Engineer: The target is arsenate reductase from Alphaproteobacteria: MTVTIFHNPNCSTSRNVLQMIRDTGVEPEVVQYLKTGWTVEGLKTLLAEAGLTPREAMRTRGELVGELGLLEDGVSDATILAAMVAHPVLVERPIVRTPKGVVLARPKERVLEVL

The starting nanobody, numbered sequentially like the target, is: QVQLVESGGGLVQPGGSLRLSCVASGFTERQRRNADMGWFRQAPGKEREGLSRIEGGRTGTTSYSDSVKGRFTISRDNAKNTVYLQMNSLKPEDTAVYYCARLRRGHWGVDDVAYWGQGTQVTVSS

This is the structural model for those sequences.
Amino acid sequence: MTVTIFHNPNCSTSRNVLQMIRDTGVEPEVVQYLKTGWTVEGLKTLLAEAGLTPREAMRTRGELVGELGLLEDGVSDATILAAMVAHPVLVERPIVRTPKGVVLARPKERVLEVL
Amino acid sequence: QVQLVESGGGLVQPGGSLRLSCVASGFTERQRRNADMGWFRQAPGKEREGLSRIEGGRTGTTSYSDSVKGRFTISRDNAKNTVYLQMNSLKPEDTAVYYCARLRRGHWGVDDVAYWGQGTQVTVSS
Repeated sequence: MTVTIFHNPNCSTSRNVLQMIRDTGVEPEVVQYLKTGWTVEGLKTLLAEAGLTPREAMRTRGELVGELGLLEDGVSDATILAAMVAHPVLVERPIVRTPKGVVLARPKERVLEVL
Repeated sequence: QVQLVESGGGLVQPGGSLRLSCVASGFTERQRRNADMGWFRQAPGKEREGLSRIEGGRTGTTSYSDSVKGRFTISRDNAKNTVYLQMNSLKPEDTAVYYCARLRRGHWGVDDVAYWGQGTQVTVSS
């Protein structure tokens, strides 16, 4: 079973979800997206599979979203997606992909839907 | 484009009931099935406040603010792409514009709303 986690080791939810995956006996491919970044098409596909718009998957904690004007009315999904590629930290985490589907595991128990 | 449209508001006497509906359009079926949805309201001169939330996906967990717990019920019908707020035992202080919202994952404050509806007026008066 191929499992990928888009992981931030400094995020407690991300660490907890990684452990939940390992507790099933599976060693996932761990992608540290803050180091590797996103491609436009890769992120677009991943979010579509998760059933999320870029606006829904945008991490709003911190000052960057405000500095970039991303919370303003009328900001397009394409603009947010481009900002996420430019600033990988803007994507909420962790995202988990398995043969069963893709989920943003917030709360962490959502990962059980795809394991 | 994407829209949330509320209906079912109106004038009602204290102690009465109303059922609000929220129809979403412009989302894919997967987006609709996975949506965390909520209801908010804003009374004149007050800040918008969260009332209730229903998780998407398999969990379907509902939550309520203390001010409406026991009187209001959130539900959804995925086949009709509709979320409902059943409001019972209405009081004059429930007078407000009511908003449907599609929420960012895992949160339900005003800052956690990804998409707002247009709003529908509810007036509770003798």

Analyst: All structures and binding outcomes here are computed predictions, not measurements.

Engineer: What does changing the binder's threonine 59 to phenylalanine do?

Analyst: It is predicted to strengthen binding, so this variant becomes the incumbent. In CDR2, threonine only grazes the target's Arg110 and Glu113, whereas the larger ring rests against its Leu112 and Glu113, plausibly burying more surface. Binder Phe27 also gains contact with target Thr53.

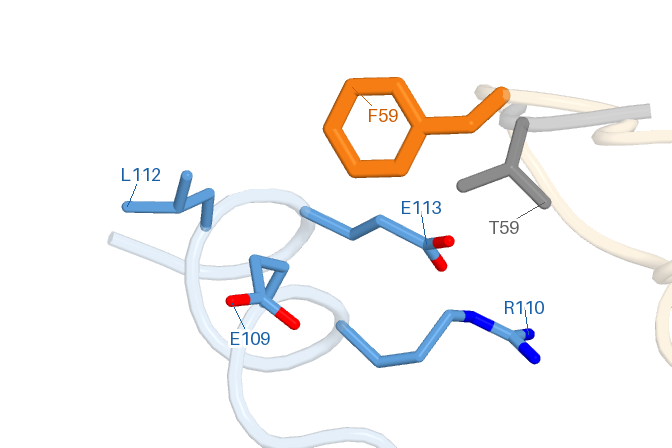
Threonine 59 (gray) to phenylalanine (orange), with target Glu109, Arg110, Leu112 and Glu113 in blue. These views use one predicted model apiece and draw its polar contacts as dashes; a bond that most other predictions lack is treated as absent in the text.

Engineer: And glutamine 31 to asparagine, leucine 103 to phenylalanine and tyrosine 115 to histidine?

Analyst: That variant is far inferior by the score. In the incumbent, Gln31 meets target Gly51, Leu103 brushes target Glu56, and Tyr115 hydrogen-bonds to target Thr53 while lying against target Arg55. The variant cannot be placed reliably, so its contacts are unknown.

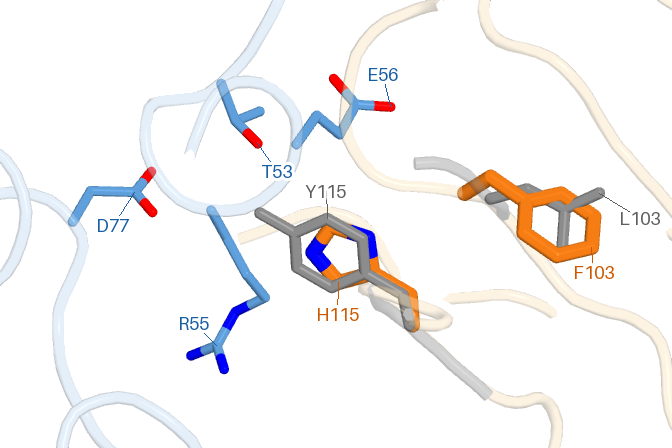
Tyrosine 115 to histidine and leucine 103 to phenylalanine, overlaid on the earlier pose near target Thr53, Arg55 and Glu56.

Engineer: What about glutamate 55 to tyrosine, arginine 105 to proline and aspartate 112 to glutamate?

Analyst: This is more likely to bind, by the model, and becomes the incumbent. Binder Tyr55 firms up a marginal contact with target Pro107, and the longer Glu112 reaches a hydrogen bond with target Thr60. In CDR3, Pro105 sits against target Leu52, Glu56 and Leu104, perhaps relieving the arginine's repulsion from target Arg110. Binder Asn34 and Gly106 gain hydrogen bonds to target Arg110 and Arg106, respectively. This variant alone cannot apportion credit.

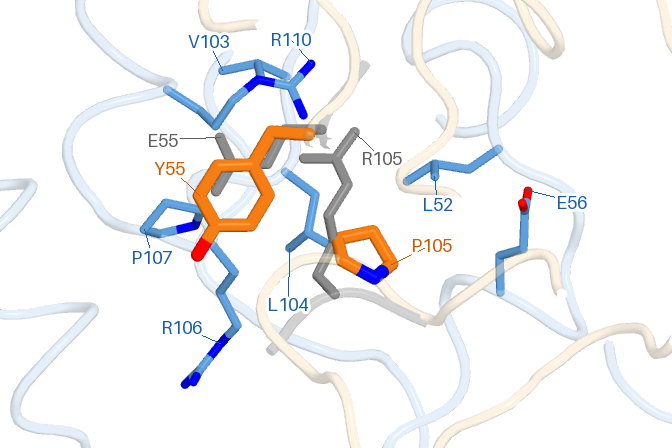
Arginine 105 to proline and glutamate 55 to tyrosine, with target Leu52, Leu104, Pro107 and Arg110.

Engineer: How about glutamine 31 to glutamate, phenylalanine 59 to threonine and proline 105 to tyrosine?

Analyst: They are predicted to weaken binding greatly. Binder Glu31 adds contact with target Thr53, but Thr59 loses the ring's packing, by now on target Glu109 and Arg110. Tyr105 leaves target Leu52, and binder Asn34 loses its hydrogen bond. Any of these could contribute.

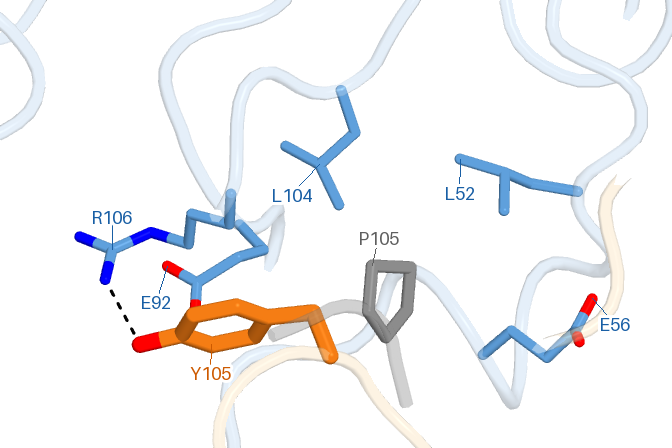
Proline 105 to tyrosine, with target Leu52, Glu92, Leu104 and Arg106.

Engineer: And asparagine 34 to histidine, histidine 107 to leucine and tyrosine 115 to serine?

Analyst: The model finds binding much less likely and offers no dependable pose. The incumbent's His107 only skims target Glu92, so losing the hydrogen-bonding side chains of Asn34 and Tyr115 seems a likelier cause.

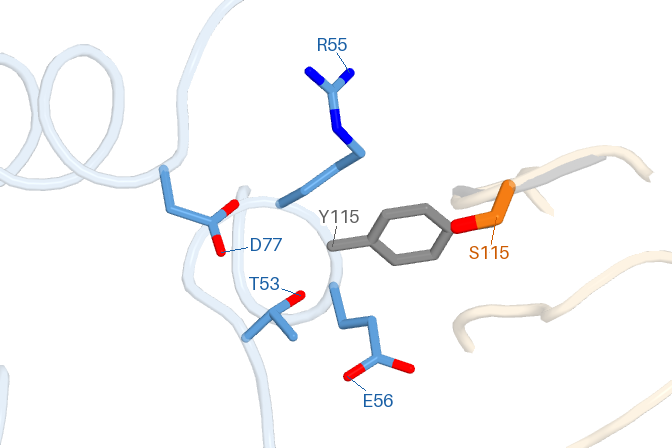
Tyrosine 115 to serine, overlaid on the earlier pose near target Thr53, Arg55 and Glu56.

Engineer: What follows from phenylalanine 59 to tryptophan, arginine 102 to tyrosine and tyrosine 115 to histidine?

Analyst: Predicted binding weakens sharply, and the placement is uncertain. Neutral tyrosine cannot reproduce binder Arg102's salt bridge to target Glu56, though both other replacements also alter contacting rings.

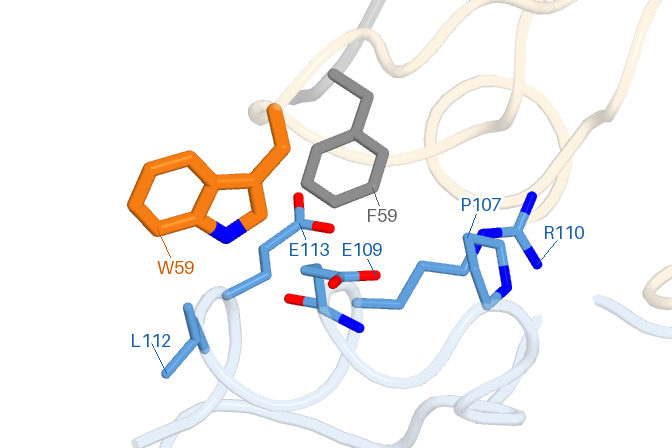
Phenylalanine 59 to tryptophan, with target Glu109, Arg110 and Glu113.

Engineer: Consider glutamine 31 to glutamate, phenylalanine 59 to threonine and proline 105 to arginine.

Analyst: By the score, that is far inferior. Binder Glu31 still meets target Gly51, but Thr59 makes little contact, and Arg105 returns a positive charge beside target Arg110. Binder Asn34 and Arg58 also lose their hydrogen bonds.

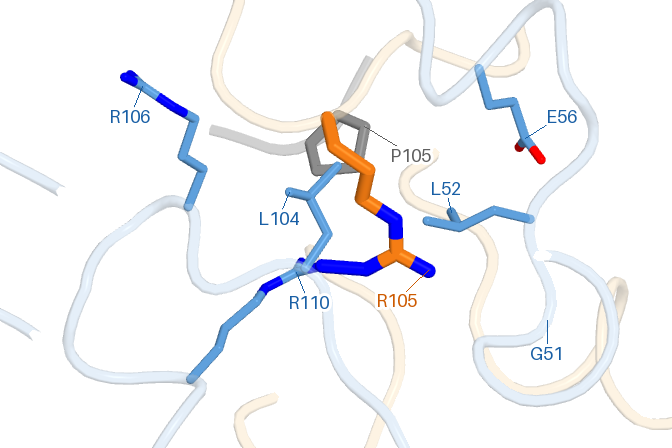
Proline 105 to arginine, with target Leu52, Glu56, Leu104 and Arg110.

Engineer: And phenylalanine 59 to tyrosine, glycine 106 to histidine and tyrosine 115 to tryptophan?

Analyst: This variant is much less likely to bind, by the model. Binder Tyr59 hardly engages the target. His106 contacts target Arg106 and Pro107 but lacks glycine's backbone hydrogen bond, while Trp115 keeps tyrosine's packing without its bond to target Thr53. Extra bulk may be a poor substitute for those bonds.

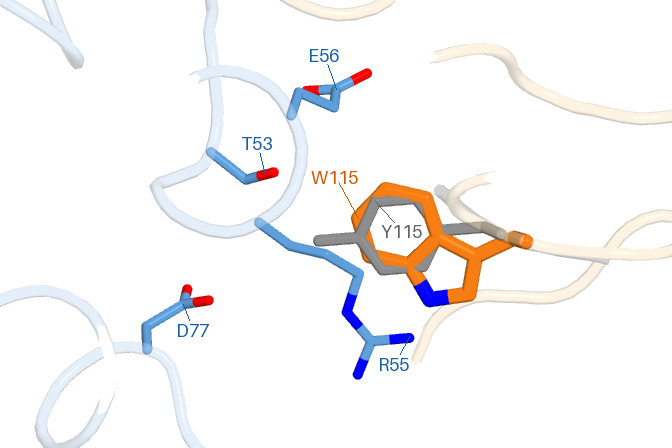
Tyrosine 115 to tryptophan, with target Thr53, Arg55 and Glu56.

Engineer: What of asparagine 34 to glutamate, glycine 56 to glutamate and arginine 104 to isoleucine?

Analyst: They are predicted to weaken binding severely, leaving no trustworthy pose. Binder Arg104 lies along target Glu56 and Thr60 and hydrogen-bonds to the backbone of target Arg55, which isoleucine's side chain cannot do. A glutamate at binder position 56 might also repel target Glu113.

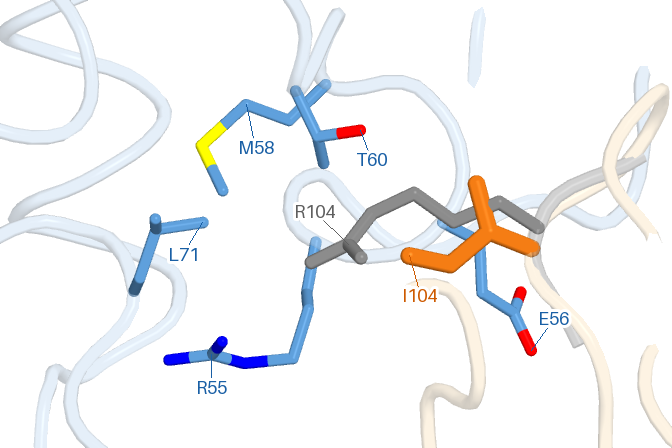
Arginine 104 to isoleucine, with target Arg55, Glu56 and Thr60.

Engineer: How do tyrosine 55 to leucine, phenylalanine 59 to serine and glutamate 112 to aspartate fare?

Analyst: The variant is superior by the score and is the new incumbent. Binder Leu55 keeps the nonpolar contact with target Pro107, Ser59 trades ring packing for a backbone hydrogen bond to target Glu113, and Phe27 regains target Thr53. However, Asp112 lets go of target Thr60 and Asn34 loses its bond, so the contacts do not clearly explain the gain.

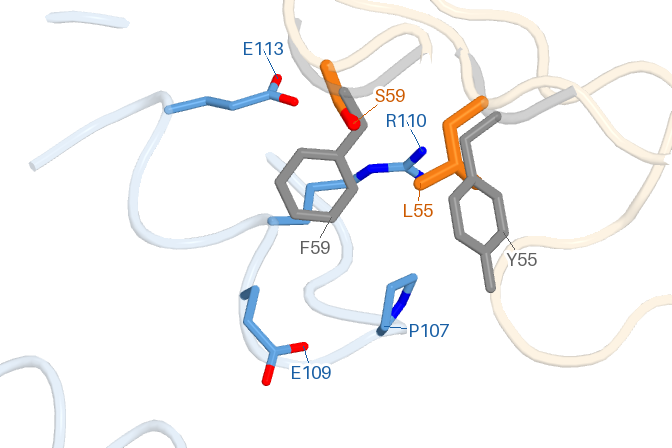
Phenylalanine 59 to serine and tyrosine 55 to leucine, with target Pro107, Glu109, Arg110 and Glu113.

Engineer: And arginine 58 to tyrosine, aspartate 111 to leucine and alanine 114 to asparagine?

Analyst: Modelled binding is far weaker. Binder Tyr58 loses arginine's hydrogen bond to the backbone of target Glu113, and Leu111 finds no lasting partner. Asn114 keeps alanine's contacts, but binder Arg104 disengages from target Arg55 and Glu56, possibly through crowding.

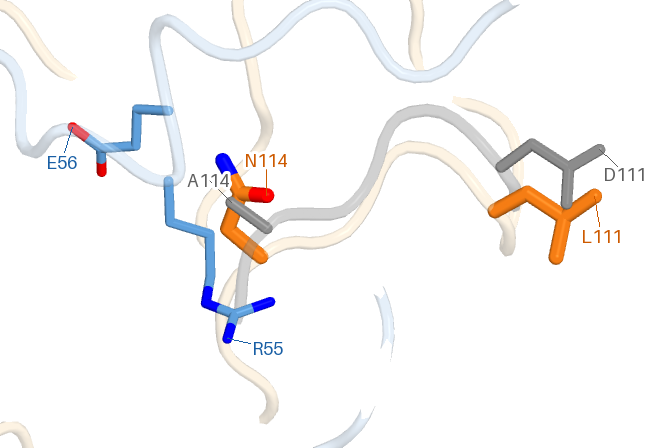
Alanine 114 to asparagine and aspartate 111 to leucine, with target Arg55 and Glu56.

Engineer: What about glutamine 31 to serine, leucine 55 to tyrosine and tyrosine 115 to asparagine?

Analyst: It is far inferior by the score, with no settled pose. An earlier incumbent accommodates Tyr55, so suspicion falls more on shortening binder residues 31 and 115.

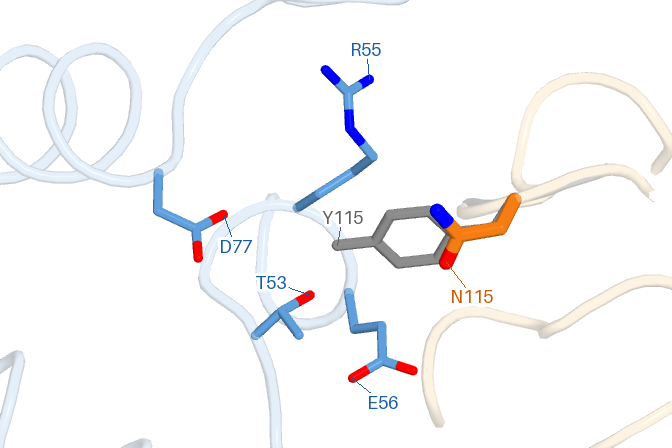
Tyrosine 115 to asparagine, overlaid on the earlier pose near target Thr53, Arg55 and Glu56.

Engineer: What does proline 105 to arginine do alone?

Analyst: It is predicted to weaken binding. Arginine keeps the contacts with target Leu52 and Leu104 and adds a backbone bond to target Glu56, but brings like charge near target Arg110. Binder Gly106 loses its bond to target Arg106. Proline may both avoid repulsion and hold the loop in a useful shape.

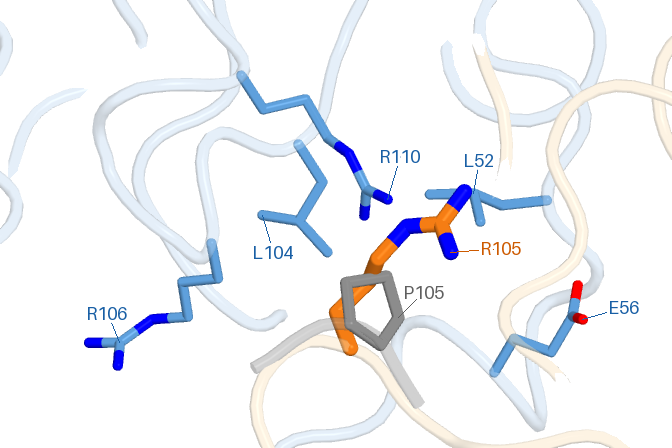
Proline 105 to arginine, with target Leu52, Leu104, Arg106 and Arg110.

Engineer: And arginine 58 to leucine, serine 59 to threonine and proline 105 to valine?

Analyst: Binding becomes much less likely, by the model. Binder Leu58 still holds target Glu113, which Thr59 only grazes. Val105 retains both target leucines, yet Gly106's bond disappears again. Valine is uncharged, which hints that proline's shape matters, though this variant does not isolate it.

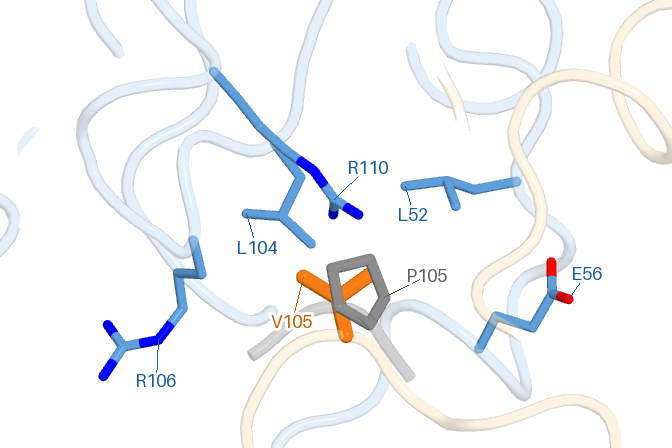
Proline 105 to valine, with target Leu52, Leu104 and Arg106.

Engineer: How about serine 59 to threonine by itself?

Analyst: Predicted binding is about unchanged, and the incumbent stays. Either residue hydrogen-bonds to target Glu113, so this replacement alone is unlikely to explain the previous drop.

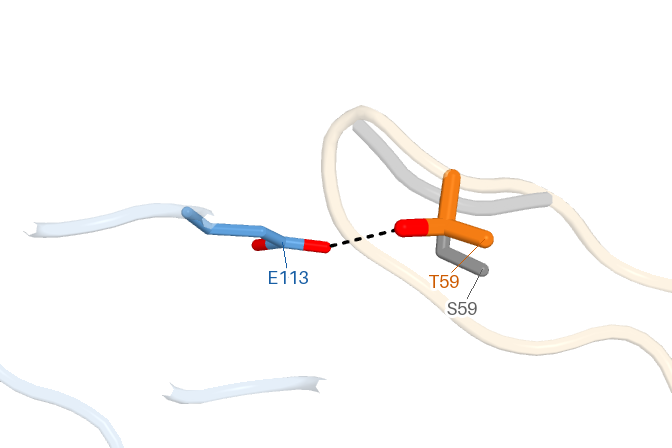
Serine 59 to threonine, with target Glu113.

Engineer: And phenylalanine 27 to arginine, asparagine 34 to tyrosine and aspartate 36 to methionine?

Analyst: These CDR1 replacements are predicted to weaken binding greatly, and no reliable pose emerges. Binder Asn34 now makes little contact, but Phe27 rests on target Thr53, and Asp36 forms a salt bridge with target Arg110 that methionine cannot supply.

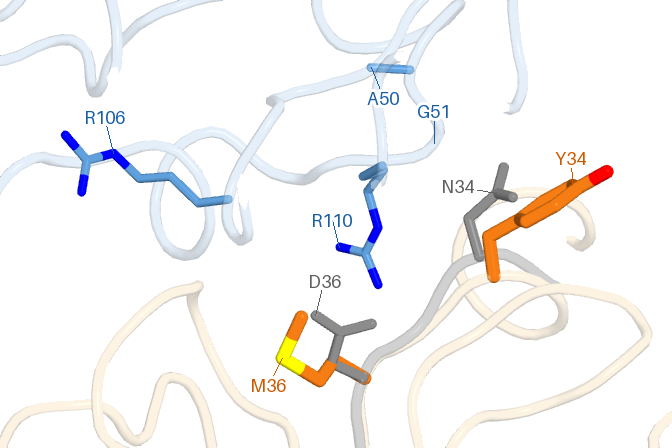
Asparagine 34 to tyrosine and aspartate 36 to methionine, overlaid on the earlier pose near target Ala50, Gly51 and Arg110.

Engineer: What about serine 59 to alanine?

Analyst: It is roughly level by the score, so serine stays. The backbone bond to target Glu113 persists, suggesting that the hydroxyl is dispensable.

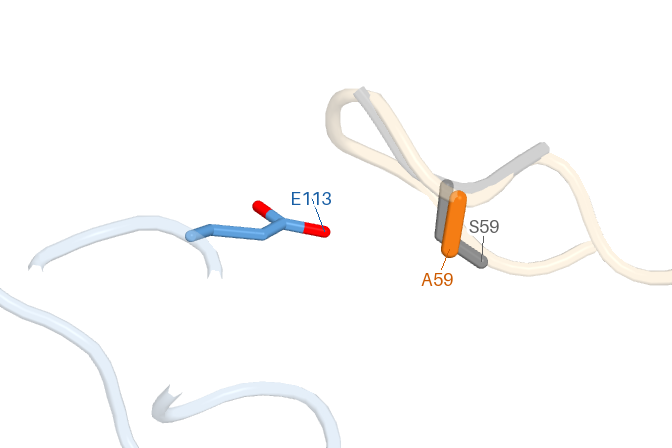
Serine 59 to alanine, with target Glu113.

Engineer: Which design is best overall?

Analyst: The incumbent, far superior to the start by the score, with a confidently predicted interface. It carries glutamate 55 to leucine, threonine 59 to serine and arginine 105 to proline: QVQLVESGGGLVQPGGSLRLSCVASGFTERQRRNADMGWFRQAPGKEREGLSRILGGRSGTTSYSDSVKGRFTISRDNAKNTVYLQMNSLKPEDTAVYYCARLRPGHWGVDDVAYWGQGTQVTVSS

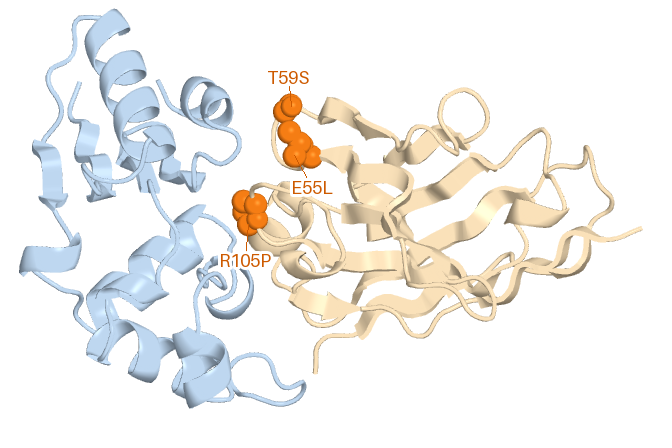
The final complex, with the target pale blue, the binder pale orange and side chains differing from the start as orange spheres.

Engineer: What does this target want from a binder?

Analyst: The predictions favor complementary charges: binder Asp36 facing target Arg110, and binder Arg102 facing target Glu56. They favor proline at 105 against the target's leucines, followed by Gly106 bonding to its backbone. Arginine at 105 is the clearest thing to avoid, since it is inferior even alone.

They also favor keeping binder Tyr115 for its ring and hydrogen bond, Arg58 and Arg104 for bonds to the target's backbone, and Phe27, Arg30, Gln31 and a small Ala114 for packing. Every variant replacing Tyr115 is far inferior, although support for these residues and the salt bridges comes only from contacts or combined replacements. Binder position 55 appears suited to leucine or tyrosine against target Pro107, while serine, threonine and alanine serve about equally at 59 in the final design.